A tyrosine on a short strand, with valines and prolines nearby, marks the site where a nanobody is modelled against a C2H2-type domain-containing protein from Thermoprotei. Every structure and binding outcome described here comes from computation, not experiment.

Target sequence: MQEVPEGVTEALRYLVVKVLAGDVVILYALKEYLIDGESPSTLSHKYRIGKFKLRGYIQRVVEKAGNYRVAQAIVRTAFSSLAALTPIVVKVPGGYYCTVCGRILTMNPERHVRLEHKDLVDRVVADCVKLAKRSKS

Starting nanobody: QVQLQESGGGLVQPGGSLRLSCAASGSTSSILAMGWYRQVPGKERELVATITRNGNTNFADSARGRFTISRGNAKNTVYLQMNNLKPEDTAVYYCWSLTRRNLYELTWGQGTQVTVSS

Folding the sequences together gives this model.
Amino acid sequence: MQEVPEGVTEALRYLVVKVLAGDVVILYALKEYLIDGESPSTLSHKYRIGKFKLRGYIQRVVEKAGNYRVAQAIVRTAFSSLAALTPIVVKVPGGYYCTVCGRILTMNPERHVRLEHKDLVDRVVADCVKLAKRSKS
Amino acid sequence: QVQLQESGGGLVQPGGSLRLSCAASGSTSSILAMGWYRQVPGKERELVATITRNGNTNFADSARGRFTISRGNAKNTVYLQMNNLKPEDTAVYYCWSLTRRNLYELTWGQGTQVTVSS
Repeated sequence: MQEVPEGVTEALRYLVVKVLAGDVVILYALKEYLIDGESPSTLSHKYRIGKFKLRGYIQRVVEKAGNYRVAQAIVRTAFSSLAALTPIVVKVPGGYYCTVCGRILTMNPERHVRLEHKDLVDRVVADCVKLAKRSKS
Repeated sequence: QVQLQESGGGLVQPGGSLRLSCAASGSTSSILAMGWYRQVPGKERELVATITRNGNTNFADSARGRFTISRGNAKNTVYLQMNNLKPEDTAVYYCWSLTRRNLYELTWGQGTQVTVSS
């Protein structure tokens, strides 16, 4: 049986998809909220993120992790790996451009990453899980 | 920093051909994609063609089948070969690049005029 709870894998997957889809600023806001203890209002101002969007992001990660303390642990151990990821989707004139596909997307960037780059997502998630296991040793 | 210099625009008759060039200089190892947009006065800038670092290409419907895009590795130069030109292809053509630094950075050339007229 795996040593890593399923909720950890699913929270990592959610974060990996967010980062690959170009929503990188939210990763930094999440880290500062969960780890550094900054308020949602301060982070909303600092990163120019709607306060409800930020709270929704936090809630989603906590739900997938199972509780707040597990979400904190996930971010503490995975932040460096997630921050080192290169997003594959970027905003350009005319919409969102995927740097792997070489085209402007016709669907939501997160949906595109989940559906068209599932193998990449799975690989990055697996790498993050391996690093989490090593930190327990 | 990346700088882009376009060349190859001009006046051509309908059915003719032009080859646009875009030379990138500076921090070119960070370039992920390059390509071309065009703009007709009074209208929004539209994508014409792109090429990724890995060689994947894409074209606007209006350009598909008539234009090709290629990259010369040695000089970080991108070429847009435009064949069977039509009056509606008349526009300012802008080279564009996407680089990775801290976040993505978009860089634009100054543009080159293409005019298709009798």

Residues are numbered sequentially along each chain, not by an antibody scheme. That tyrosine is the target's Y97, and the binder meets it with A33, T50 and W96. The binder's CDR2 lies along the target's T99 to R103, its CDR3 reaches T86, V90 and V92, and its framework residues Y37 and W108 rest on P93.

The first trial is N58->Y, in CDR2, where the asparagine packs against the target's R103. Predicted affinity falls sharply. The variant has no reliable docked position, so its contacts cannot be read. Tyrosine often stacks well on arginine, but here the ring may be too large.

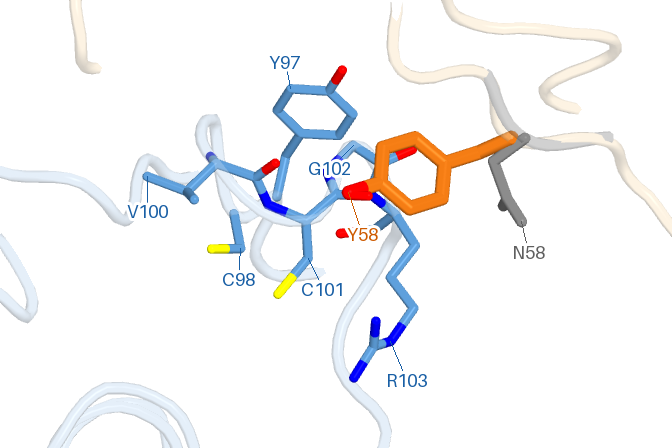
N58->Y on the working design's pose near the target's G102 and R103, with the old side chain gray, the new one orange and target residues blue. Dashes in these pictures mark polar contacts in a single prediction; some don't hold up in repeat predictions, and the text doesn't count them.

Next comes T50->K. This CDR2 threonine packs on the target's Y97 and hydrogen-bonds both to it and to the backbone of G102. The modelled interaction gets much weaker, and no trustworthy pose emerges. A long, charged lysine probably cannot fit where a short hydroxyl-bearing side chain sits.

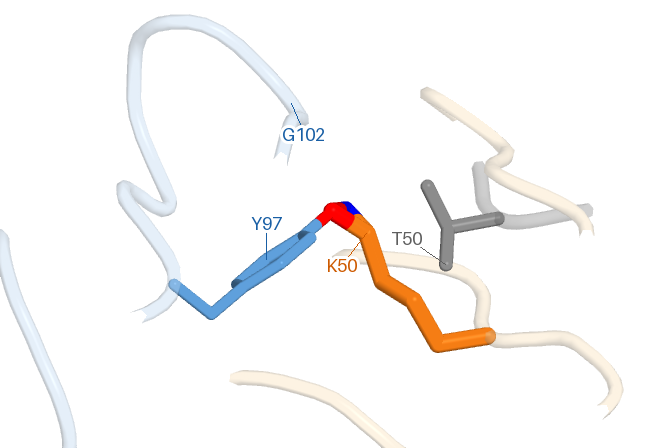
T50->K beside the target's Y97 and G102.

N56->D replaces a CDR2 residue that hydrogen-bonds to the backbone of the target's V100. The variant is expected to be a far weaker binder, and its placement is uncertain. Aspartate keeps asparagine's shape but adds charge and cannot donate a hydrogen bond, which would matter if the partner is a backbone carbonyl.

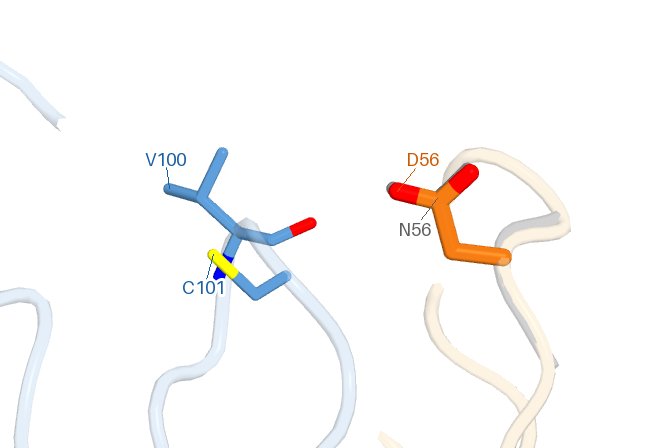
N56->D on the working design's pose, by the target's V100 and C101.

T50->A + R100->Y + Y104->F alters the threonine at the target's Y97 along with two CDR3 residues: R100 hydrogen-bonds to and packs on the target's T86, and Y104 rests on V90. The combination is predicted to be very harmful and yields no dependable pose. Losing the hydroxyl of T50 is a plausible cause, but the three effects cannot be separated.

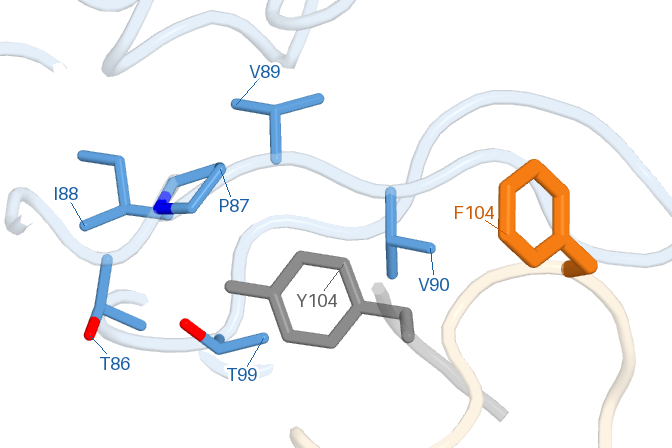
Y104->F on the working design's pose, near the target's P87 and V90.

In T52->E, the CDR2 residue being replaced packs on the target's T99. By the score, the result is far inferior. With no credible pose to inspect, one can only infer that a longer, charged side chain suits this uncharged stretch of the target poorly.

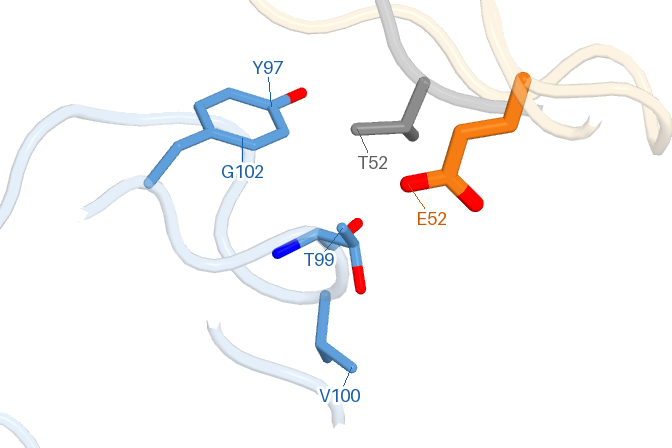
T52->E with the target's Y97, T99, V100 and G102.

L98->V + Y104->L + L106->I changes three CDR3 residues, the first two lying on the target's V90 and the third on V92. Predicted affinity rises, and this becomes the working design. The binder's V98 now touches the target's V90 and T99, L104 covers P87, I88 and V90, and I106 spans V90 and V92. Compact aliphatic side chains seem to fit this nonpolar strand well, although no single replacement can take the credit.

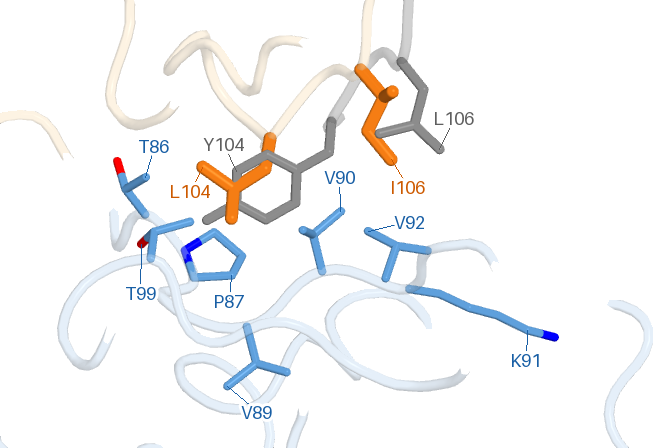
Y104->L + L106->I along the target's P87, V90 and V92.

On that background, N56->D + N58->Y + I106->F changes the binder's contacts with the target's V100 backbone, R103, and V90 and V92, respectively. The modelled interaction weakens greatly, leaving no convincing pose. Both CDR2 replacements were damaging alone in the starting design, so this says little about phenylalanine at 106.

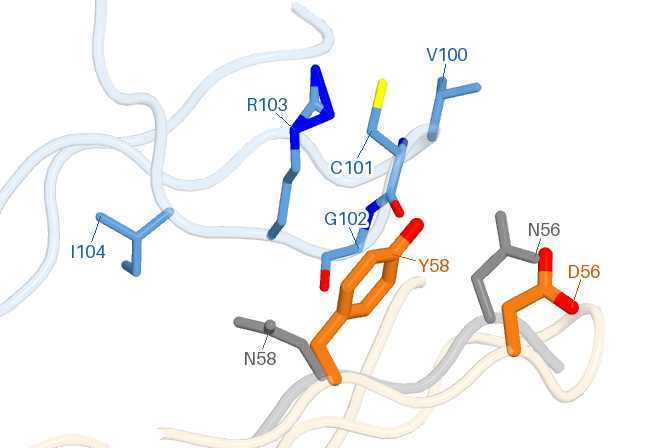
N58->Y + N56->D on the working design's pose, beside the target's V100 and R103.

L32->I + L103->V + L104->S replaces three leucines. L32, in CDR1, packs on the target's T99, while in CDR3 L103 meets V24 and P87, and L104 meets P87, I88 and V90. A much weaker binder is expected. The nanobody shifts, I32 and S104 make no lasting contact, and V103 touches the target's G22 and P87. Lost nonpolar surface, especially at 104, may be responsible.

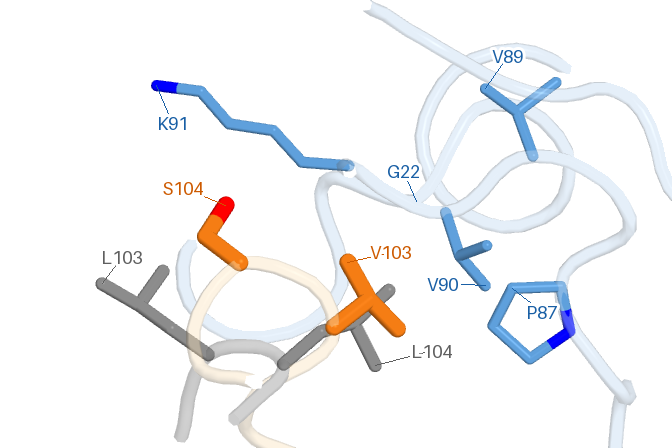
L103->V + L104->S near the target's G22, P87 and V90, with the old binder laid onto the new pose.

L104->F changes only the leucine lying on the target's P87, I88 and V90. Predicted affinity falls. The phenylalanine keeps those neighbours and adds V89, so touching more residues is not necessarily better. The contacts do not explain the drop, though a rigid ring may fit less comfortably than leucine.

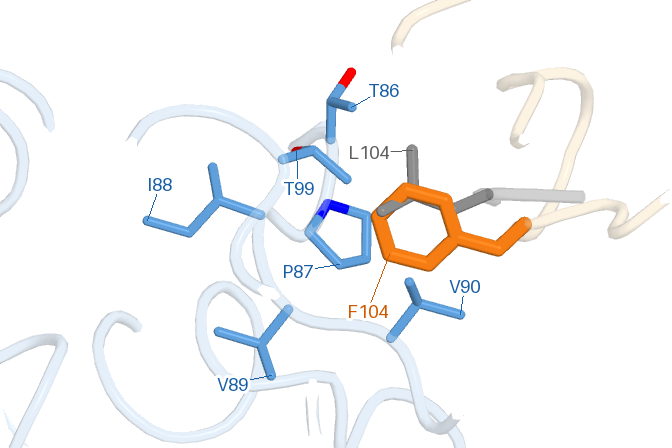
L104->F against the target's P87, I88, V89 and V90.

T52->L + L104->Y + I106->Y replaces a threonine that now only grazes the target's Y97, T99, V100 and G102, plus two aliphatic residues flanking the target's V90. This set is predicted to be very harmful, and the binder finds no reliable position. All three side chains grow, so crowding is a reasonable guess.

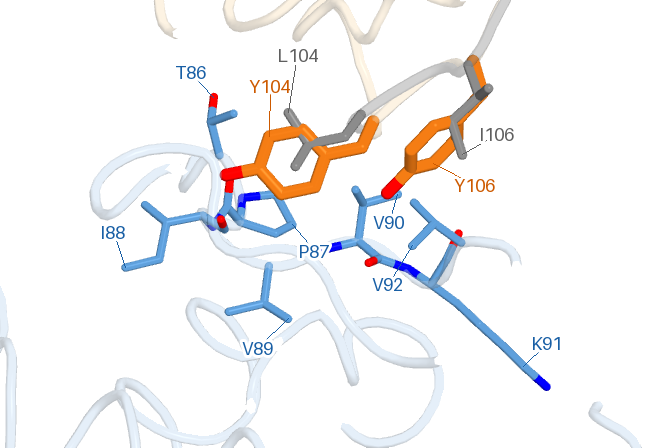
L104->Y + I106->Y on the working design's pose, along the target's P87 to V92.

T52->Q + N58->E + R100->I changes the same lightly touching threonine and the residues packed on the target's R103 and T86. The variant is inferior by the score. Q52 hydrogen-bonds to the target's T99 backbone and packs on G102, E58 and I100 keep the old partners, and V98 and L104 gain Y97 and T99, respectively. However, the hydrogen bonds from the binder's T50 to Y97 and from N56 to V100 disappear, as does V98's packing on V90. The new contacts apparently do not repay those losses.

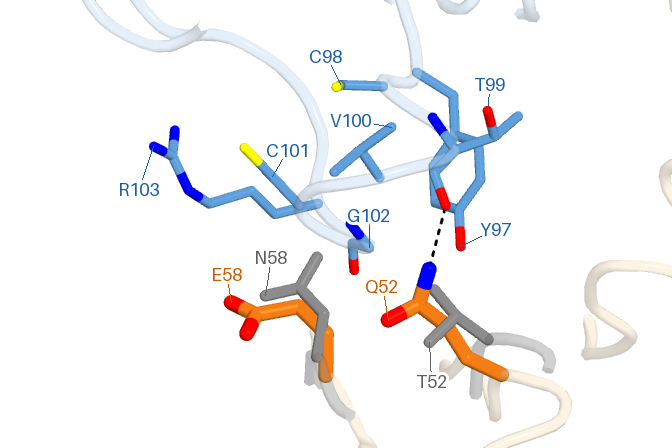
T52->Q + N58->E near the target's T99, G102 and R103.

In L32->M + A33->L + T52->N, the old CDR1 residues pack on the target's T99 and Y97, and T52 sits loosely beside both. Predicted affinity drops steeply. M32 only brushes the target's T86, L33 lies on T99, N52 has no stable partner, and the binder's W96 loses Y97. The larger residue at 33 may push the binder off the tyrosine, though it is not tested alone.

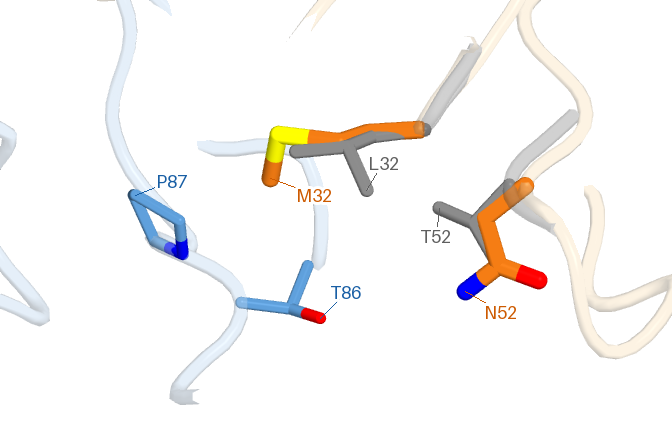
T52->N + L32->M with the target's T86 and P87, the old binder laid onto the new pose.

T57->N + R101->K + L103->R replaces two residues that skim the target's G102 and T86, and the leucine packed on V24 and P87. The change is predicted to be harmless but no help, so the working design stands. None of the new side chains holds a steady contact, suggesting that the old ones contribute little.

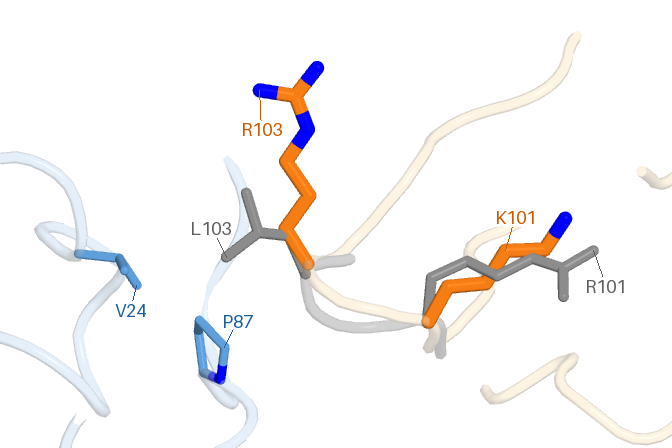
L103->R + R101->K near the target's V24 and P87.

R100->G removes a CDR3 side chain that packs on the target's T86. The modelled interaction gets stronger, and the glycine joins the working design. G100 hardly touches T86, but the backbone of the binder's R101 now hydrogen-bonds to it. The binder's T52 also packs on T99 again, while I106 lets go of V92. Glycine's flexibility probably lets the loop settle more favorably.

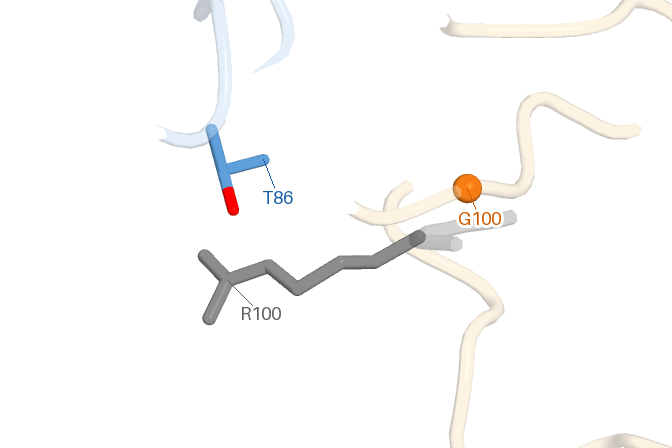
R100->G beside the target's T86.

V98->L + G100->R + L104->N changes the valine on the target's V90 and T99, the glycine near T86, and the leucine on P87 and V90. The variant is expected to be a much weaker binder. L98 packs on V90 and Y97, but R100 and N104 find no steady partner. R101 loses its backbone hydrogen bond, and I106 moves from V90 to V92. Undoing the glycine and placing a polar group on a nonpolar patch probably both cost something.

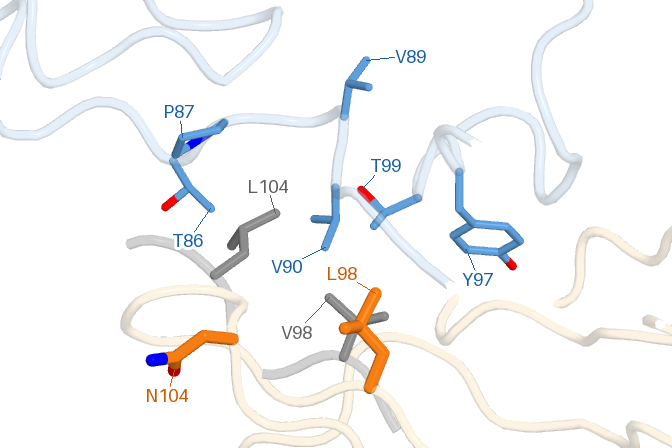
V98->L + L104->N near the target's P87, V90, Y97 and T99.

I106->D puts a charge in place of an isoleucine packed on the target's V90. Predicted affinity is essentially unchanged, and the working design keeps isoleucine. D106 makes only glancing contact with the target's K91, V92 and P93, and the binder's T50 loses its hydrogen bond to G102. Position 106 may be exposed enough to tolerate a charge.

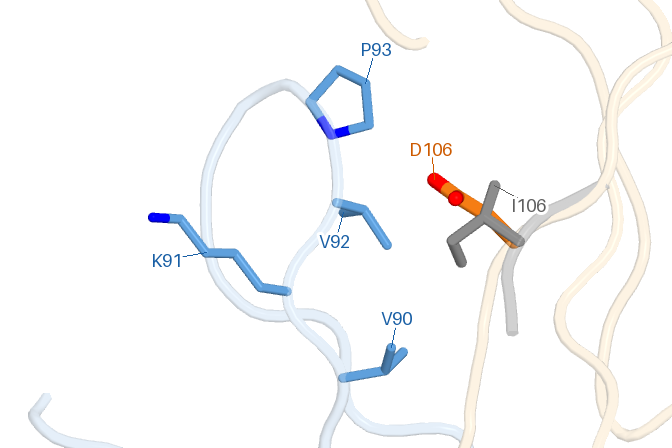
I106->D beside the target's V90, K91, V92 and P93.

The best design overall carries L98->V + R100->G + Y104->L + L106->I. It is far superior to the start by the score, and its interface is predicted with confidence.

Final nanobody: QVQLQESGGGLVQPGGSLRLSCAASGSTSSILAMGWYRQVPGKERELVATITRNGNTNFADSARGRFTISRGNAKNTVYLQMNNLKPEDTAVYYCWSVTGRNLLEITWGQGTQVTVSS

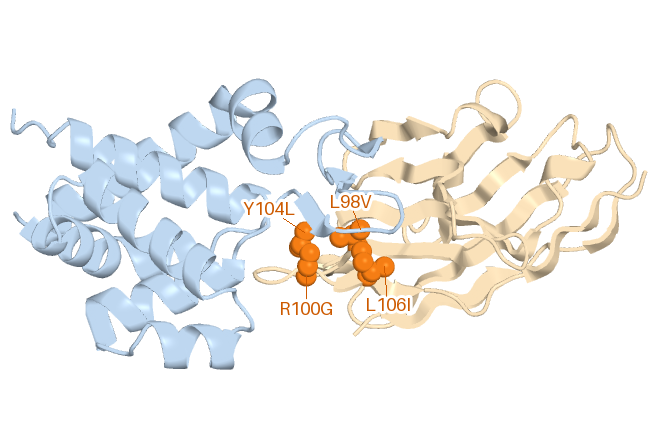
The final complex, with the target pale blue, the binder pale orange and side chains that differ from the start as orange spheres.

The predictions favor a binder that surrounds the target's Y97 with a small A33, a hydrogen-bonding T50 and an aromatic W96, while Y37 and W108 cover the target's P93. In CDR2 they favor short, neutral, polar side chains: threonine at 50 and 52, and asparagine at 56 and 58. Every bulkier or charged replacement tried at those positions belongs to a variant with lower predicted affinity.

In CDR3 they favor aliphatic residues over the target's P87 and V90, with valine at 98 and leucine at 104, and glycine at 100 so that the neighbouring backbone can bond to the target's T86. The binder's positions 57, 101, 103 and 106 appear more forgiving. The things to avoid are rings or polar side chains at 104, added bulk near the target's Y97, and new contacts that come at the expense of the CDR2 hydrogen bonds.